Designing a helical minibinder against an SDR family oxidoreductase

Our target is an oxidoreductase of the short-chain dehydrogenase/reductase (SDR) family, from Actinomycetota.

Target sequence: MTAIESAVAVVTGGGSGIGSACAASLSARGTRCVLVGRRRDRLEAAASELDGPATPIAADLTAPGEPERVVAEVLAEHGRIDLMVHSAGVFDKAPAPEVTPDHWHRVLDVNLSAVMALTRAGWEALSQSAGQIVLISSIAAVQAFEGNAAYAASKGGLNALGEVLRLEGRDHGIRVITLSPAQIDTELWDGKAPDSVRARMMPAAGVGELVADLVGTDRRIDIGPVVIRPVDDPWIEPEP

The site mixes loops and helices, and we approach it with a 71-residue, two-helix minibinder.

Starting binder: MTEEQREELREMRKELYRMHNDLFIMYLELETMYDEADPNDEEQEREFVEYIQEYIEKHDAFWALYEEYMQ

The two are predicted to dock like this:
């Protein structure tokens, strides 16, 4: 029996991209995945592709009461929560002086506030299970790019939140892992980009496998923040 | 390496930094549009693919020239 066999995982952003890749890898290892996102059709499609049972829950986690409802539904169906993977996110671009309050609040609400709200709602369940939290952040948290002020702030805040949760979780048996990836080759690019372009990204399946490996690691090991990039990354070029 | 060679590499690197920033932003925009199930503009997707191909070509040319000049 693997460390995550029969575990119950809540995966936000689970209908596509890195979230669905994480769910696939977890499911292949016997984890029961609850896929959370706004589009039920995307969640149902992703669930149908998993190796084991999966539960779609459509929710806007920025809406009042929705994080609590999602946790209540997971507990009613499965009786526990062993893992939360927070991979939902949004981006909107603007030069810094043009970032409106609505743009700012929308990005922070999805990428940061909703993460805290769902974590808070599930904290007791995670404590009872000696569970884990995975935060999918971004290299934007550790490297500056023009035009992404709200996004960078949200992901920088997420990394800082992750460190606080990692410390406070220790007293409750909760392990917290923050992952900051660069560009990922997801199904978005199927039929749209040549192999030479896709080879310069990280394969989504590989990132999903890494997440599953990390959460399966001996619980005596504390795992600090992790930055991952393609080996041959022309996007992020070091200064000479 | 001569000063003229160094200046040539410096100008190429400036362009690579600008393009690198543009590409990261375009990537995030397209990823968000896809995740939200908004219709992606096929032209916008094509523009991104063409731009990253141009970037890769310039990136590879820069390093080839850099290695040549360091001999």
């Amino acid at each position: 029996m693997t460390a995550i066999e029969s575990a119950v995982a809540v995966v936000t952003g689970g209908g596509s991209g890195i979230g669905s890749a994480c769910a696939a890898s977890l499911s292949a290892r016997g984890t029961r995945c609850v896929l959370v996102g706004r589009r039920r059709d995307r969640l149902e499609a992703a669930a149908s592709e998993l190796d084991g049972p999966a539960t779609p829950i459509a929710a806007d986690l920025t809406a009042p009461g929705e994080p609590e409802r999602v946790v209540a539904e997971v507990l009613a169906e499965h009786g526990r929560i062993d893992l939360m993977v927070h991979s939902a996110g949004v981006f909107d671009k603007a030069p810094a002086p043009e970032v409106t309050p609505d743009h700012w609040h929308r990005v922070l609400d999805v990428n940061l506030s909703a993460v805290m709200a769902l974590t808070r709602a599930g904290w007791e369940a995670l404590s009872q299970s000696a569970g884990q939290i995975v935060l999918i952040s971004s290299i934007a948290a550790v490297q500056a790019f023009e035009g992404n002020a709200a996004y960078a702030a949200s992901k920088g805040g997420l990394n800082a939140l992750g460190e606080v949760l990692r410390l406070e979780g220790r007293d409750h048996g909760i392990r917290v892992i923050t992952l900051s990836p660069a560009q990922i080759d997801t199904e978005l690019w199927d039929g749209k980009a040549p192999d030479s372009v896709r080879a310069r990204m990280m394969p989504a399946a590989g990132v999903g496998e890494l997440v599953a490996d990390l959460v399966g690691t001996d619980r005596r090991i504390d795992i600090g923040p992790v930055v991952i990039r393609p080996v041959d990354d022309p996007w992020i070029e070091p200064e000479p | 390496m001569t000063e003229e060679q160094r200046e040539e590499l410096r100008e190429m690197r400036k362009e690579l930094y600008r393009m690198h920033n543009d590409l990261f932003i375009m990537y995030l925009e397209l990823e968000t549009m896809y995740d939200e199930a908004d219709p992606n503009d096929e032209e916008q997707e094509r523009e991104f693919v063409e731009y990253i191909q141009e970037y890769i070509e310039k990136h590879d040319a820069f390093w080839a020239l850099y290695e040549e000049y360091m001999q």

The target offers aromatic surfaces at F91, F145, Y151 and W189, a loop around P234, and charges such as K93 and R106. Every structure and outcome here is a computer prediction, with no binding measured at the bench.

We compare each variant with the incumbent, the best design so far. Replaced residues are always the binder's, and the partners they touch are the target's.

1. We begin with E29L and L30K in the first helix. E29 forms a salt bridge with K93 and touches F91, while L30 rests on W189. The modelled interface deteriorates sharply, and the variant cannot be placed reliably. Losing an ion pair may hurt, as may putting a charge against tryptophan.

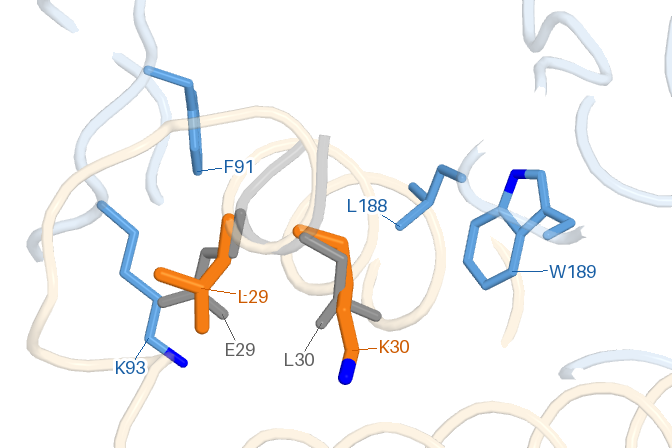
E29L and L30K, overlaid on the incumbent's pose near F91, K93 and W189, with old side chains gray, new ones orange and target residues blue. Throughout, dashed lines are the polar contacts of just the one model drawn; the text goes by what most predictions agree on, which may be fewer bonds.

2. Next come T32V, A37R and I56V. T32 touches V90 and hydrogen-bonds to the F91 backbone, A37 lies against R39, and I56 meets R200. The combination is predicted to destabilize the complex, leaving the binding mode uncertain. Valine lacks threonine's hydroxyl, and the new arginine might repel R39.

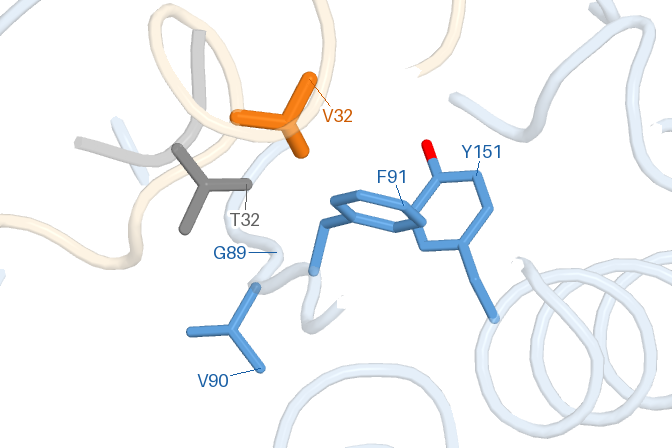
T32V beside target V90 and F91.

3. Now take Y34V and D60E. Y34 lies against E187 and L188, its backbone bonded to R42, while D60 only grazes R200. The modelled interface deteriorates greatly, with no dependable pose. I suspect the lost ring, which a small, branched valine could hardly replace.

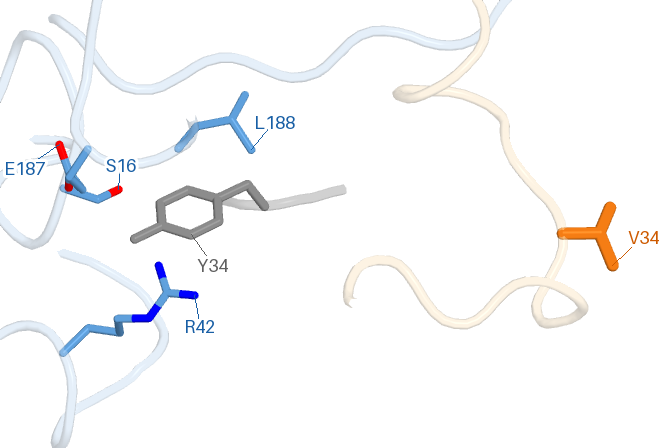
Y34V, overlaid on the incumbent's pose near R42, E187 and L188.

4. This variant combines Y27F, Y34P and I52V. Y27 touches Q183 and W235 and hydrogen-bonds to the I184 backbone; Y34 covers E187 and L188; I52 meets V197 and W235. Together they are predicted to destabilize the complex, and placement is unclear. Phenylalanine gives up a hydroxyl, and proline may distort the helix.

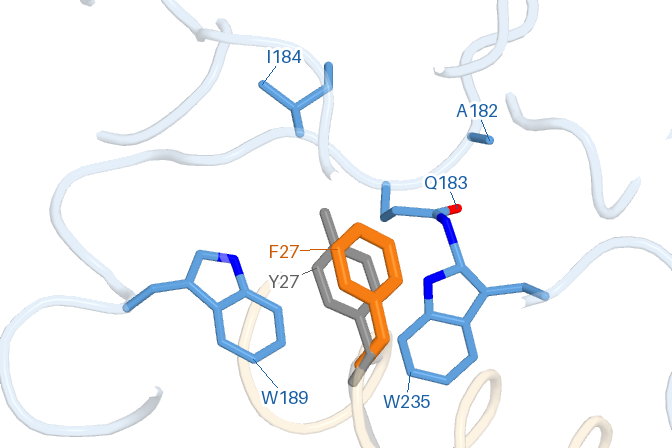
Y27F among target Q183, I184 and W235.

5. Consider I25R with T32I. I25 sits against F91 and K93, and T32 bonds to the F91 backbone. The modelled interface deteriorates, and no trustworthy arrangement emerges. Arginine would bring positive charge close to K93, while isoleucine cannot donate a side-chain hydrogen bond.

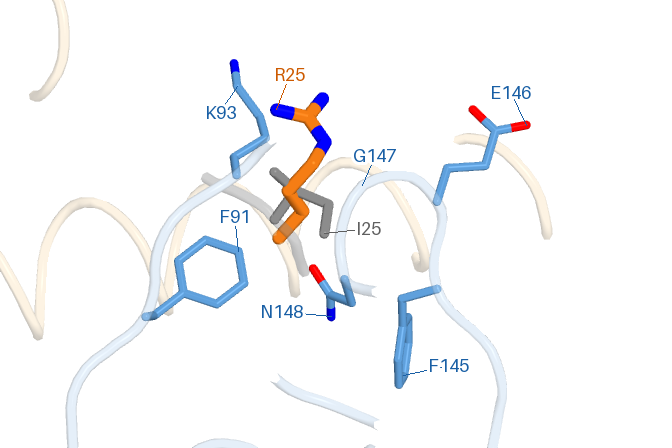
I25R near target F91 and K93.

6. Here we have F24L, E45D and H59S. F24 nestles among I139, A140 and F145, E45 pairs with K192, and H59 brushes P234. The set is predicted to destabilize the complex, with its geometry unresolved. Leucine may fill the hydrophobic patch less well, and aspartate may fall short of K192.

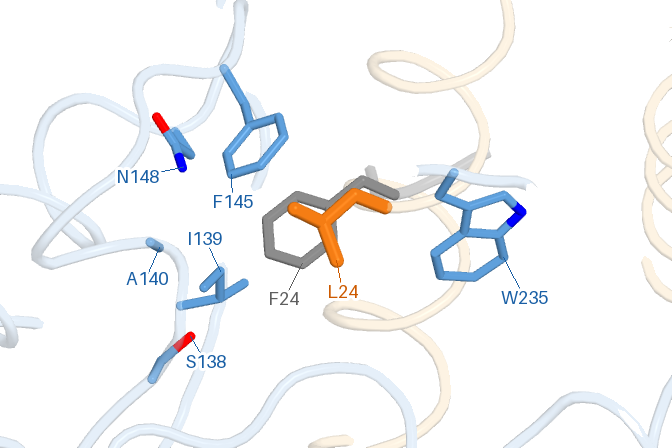
F24L beside target I139, A140 and F145.

7. We turn to L28S, A37N and V49W. L28 contacts F91 and Y151, A37 contacts R39, and V49 lies against A193 and P194. The modelled interface deteriorates, without a credible pose. Serine could leave the aromatic pair uncovered, or tryptophan could crowd the space that valine occupies.

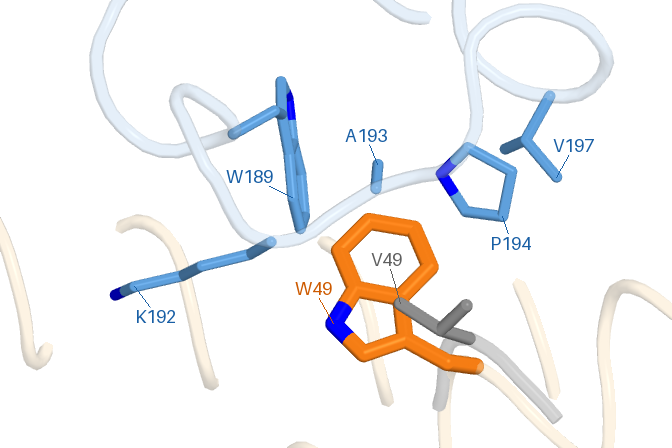
V49W near target A193 and P194.

8. Now pair I25K with E36D. I25 leans on F91 and K93, and E36 forms a salt bridge with R106. These replacements are predicted to destabilize the complex, and the new contacts cannot be read reliably. Like arginine, lysine may sit poorly beside K93, though the shorter acid could also matter.

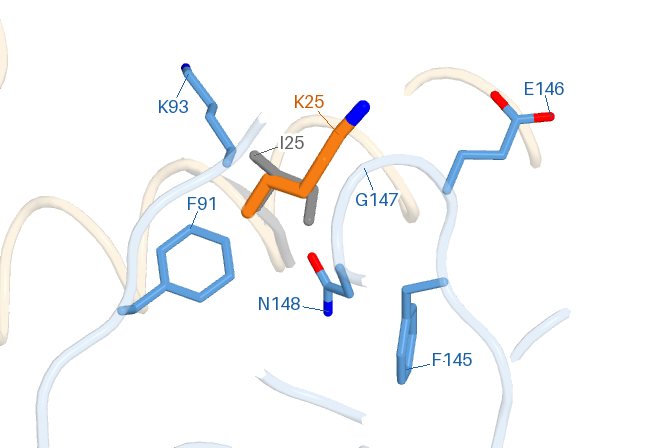
I25K near target F91 and K93.

9. The next pair is E29M and M70R. E29 touches F91 and pairs with K93; M70 has no lasting target contact. The modelled interface improves, and this variant becomes the incumbent. M29 keeps only F91, and R70 has no steady partner either. The pose shifts: binder L16 and H20 reach P234, and binder L23 reaches Q183, while H20 and L23 give up contacts with W235. The repositioning may account for the gain, but we cannot credit either replacement alone.

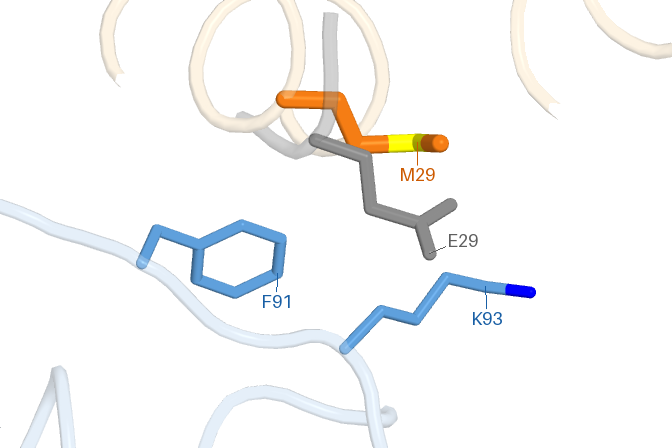
E29M beside target F91 and K93.

10. On that background come T32A and E36Y. T32 still bonds to the F91 backbone, while E36 now pairs with R38 and touches V90. The modelled interface deteriorates severely, and the binder has no convincing placement. Removing a hydroxyl and a charge together plausibly loosens this end of the helix.

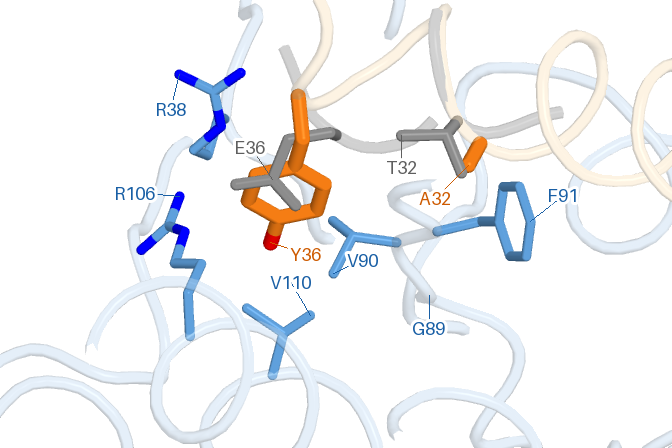
E36Y and T32A near target R38, V90 and F91.

11. Take R13L, Y27N and H59L. R13 skims E237, Y27 lies among Q183, I184 and W189, and H59 now meets S196, V197 and R200. They are predicted to destabilize the complex strongly, leaving the pose in doubt. Asparagine may be too small for the tyrosine's space, although its companions could contribute.

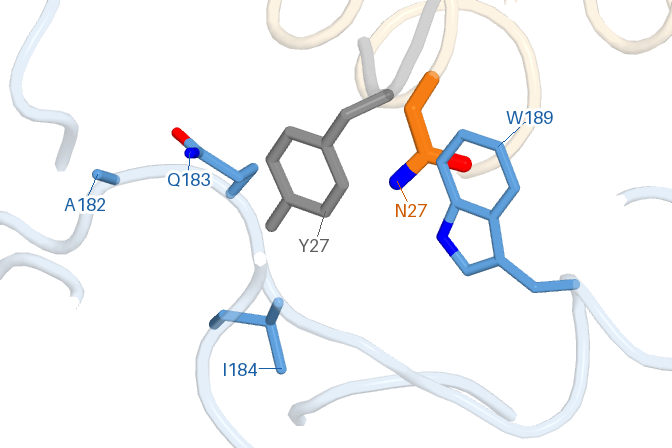
Y27N, overlaid on the incumbent's pose near Q183, I184 and W189.

12. Next are H20L and I25T. H20 touches F145 and P234, and I25 touches F91 and K93. A large deterioration of the modelled interface follows, with no reliable structure to inspect. Leucine loses a polar ring, and threonine offers F91 less hydrophobic surface; either could be costly.

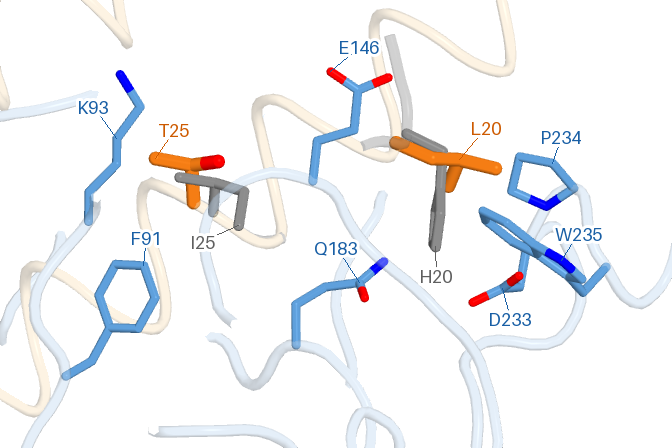
H20L and I25T, overlaid on the incumbent's pose near F91, K93 and P234.

13. Now consider I25L and L28P. Both original residues touch F91, with I25 also meeting K93 and L28 meeting Y151. The pair is predicted to destabilize the complex greatly, and its arrangement is uncertain. A mid-helix proline, which breaks backbone hydrogen bonding, is the likelier cause, so we learn little about leucine at 25.

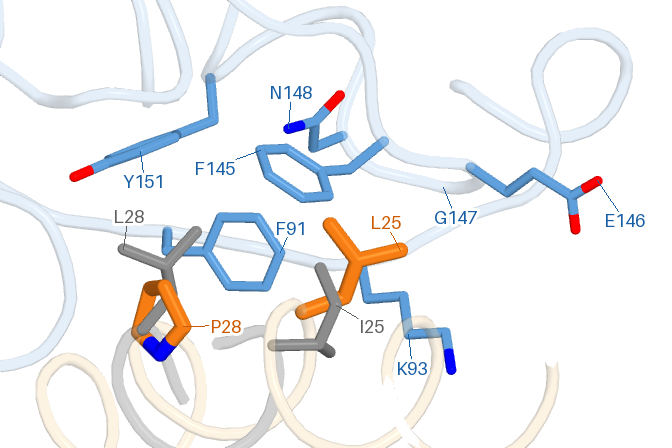
I25L and L28P near target F91, K93 and Y151.

14. This variant carries H20Y and N21Q. H20 rests on F145 and P234; N21 touches F145 and hydrogen-bonds to the E146 backbone. The modelled interface deteriorates. In a shifted pose, Y20 adds W235 and hydrogen bonds to Q183 and D233, while Q21 bonds to the A144 backbone instead of E146. Binder L16 loses P234, and binder L23 loses Q183 and M201. The longer amide may disturb the fit, but the contacts do not settle it.

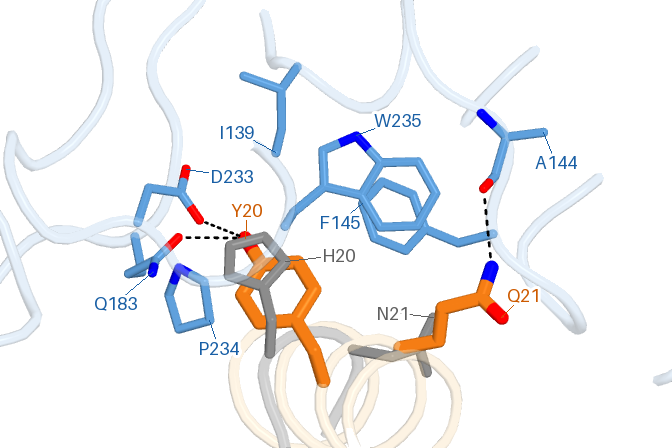
H20Y and N21Q near target A144, F145, Q183 and D233.

15. We come to Y27F with E36Y. Y27 contacts Q183, I184 and W189, and E36 pairs with R38. The combination is predicted to destabilize the complex substantially. F27 keeps the same neighbours, but Y36 only brushes R38, and binder E47 loses its salt bridge with K93. The lost ion pairs are a plausible cause, though the missing hydroxyl may also count.

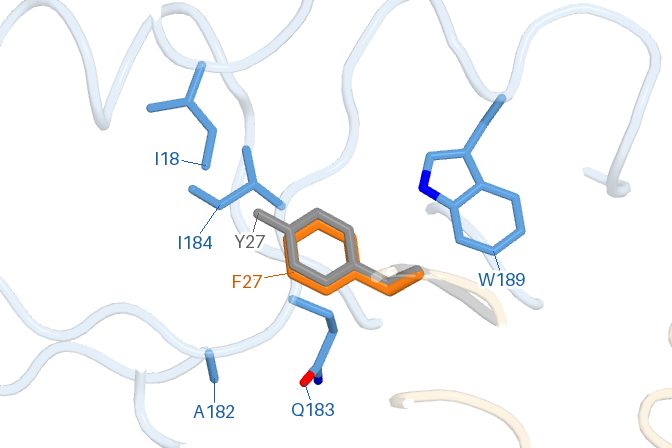
Y27F among target Q183, I184 and W189.

16. Here are R13M, L23F and A37I. L23 sits against Q183 and M201, while R13 and A37 lightly touch E237 and R39, respectively. The modelled interface deteriorates markedly, and no pose can be trusted. Extra bulk at 23 or 37 might obstruct the fit.

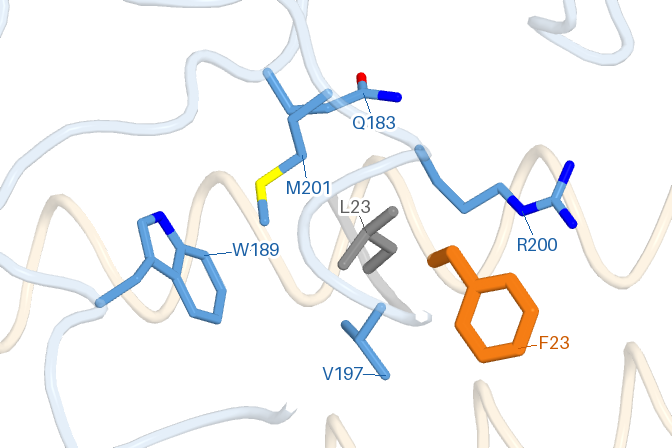
L23F, overlaid on the incumbent's pose near Q183 and M201.

17. Now take H20R, Y27Q and T32N. H20 meets F145 and P234, Y27 meets Q183, I184 and W189, and T32 touches V90 and bonds to F91. These are predicted to destabilize the complex heavily. R20 trades its partners for W235, Q27 loses I184, and N32 keeps the backbone bond but loses V90. Binder N21 also loses its bond to E146. Flexible chains probably cover these surfaces less well than rings.

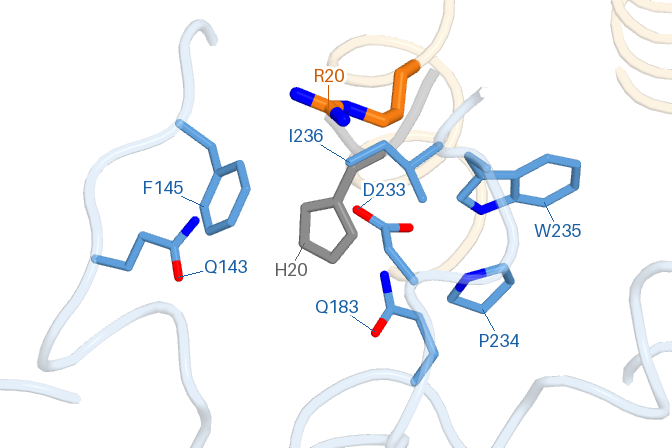
H20R near target F145, P234 and W235.

18. This variant brings together H20Y, M29E and E68K. H20 touches F145 and P234, M29 touches F91, and E68 has no persistent partner. The modelled interface improves greatly, giving us a new incumbent. Y20 keeps both neighbours, adds I236 and hydrogen-bonds to D233. E29 regains contact with K93, K68 has no steady contact, and binder Y27 bonds to the I184 backbone again. Tyrosine's reach and hydroxyl plausibly help, but H20Y also appears in variant 14, so its benefit may depend on keeping N21 or on its companions here.

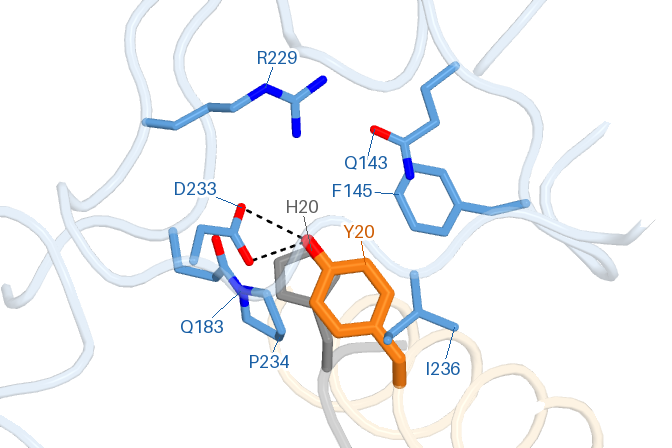
H20Y among target F145, D233, P234 and I236.

Variant 18 is the best design overall, with a confidently modelled interface and a large predicted gain over the start. It carries H20Y, E68K and M70R, with position 29 back to glutamate.

Final binder: MTEEQREELREMRKELYRMYNDLFIMYLELETMYDEADPNDEEQEREFVEYIQEYIEKHDAFWALYEKYRQ

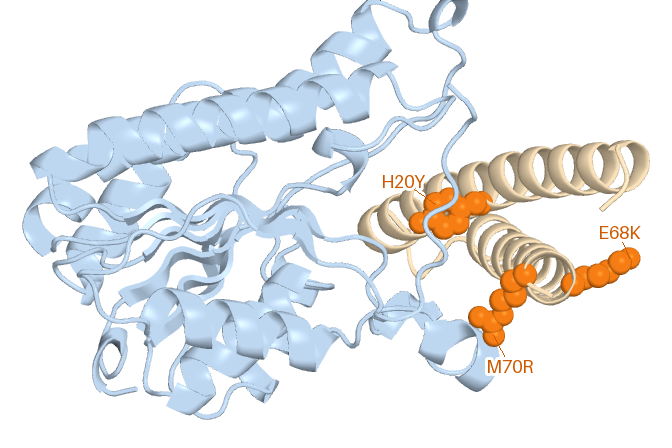
The final complex, with the target pale blue, the binder pale orange and side chains that differ from the start as orange spheres.

So what does this target want? Since replacements always come in groups, single-position preferences remain inferences. The predictions favor a first helix with rings at 20, 24, 27 and 34: tyrosine reaching D233, phenylalanine against I139 and F145, tyrosine bonding to I184, and tyrosine beside L188. They favor aliphatic side chains at 25 and 28 against F91, and at 30 against W189.

They also favor polar anchors: N21 and T32 bonding to the target's backbone at E146 and F91, and E36 pairing with an arginine. Position 29 accommodates glutamate or methionine. On the second helix, binder F48, Y55, I56 and W63 cover the target's stretch from L188 to R200.

The predictions argue against prolines in the first helix, positive charge at 25 beside K93, shrinking the rings, and removing the acid at 36.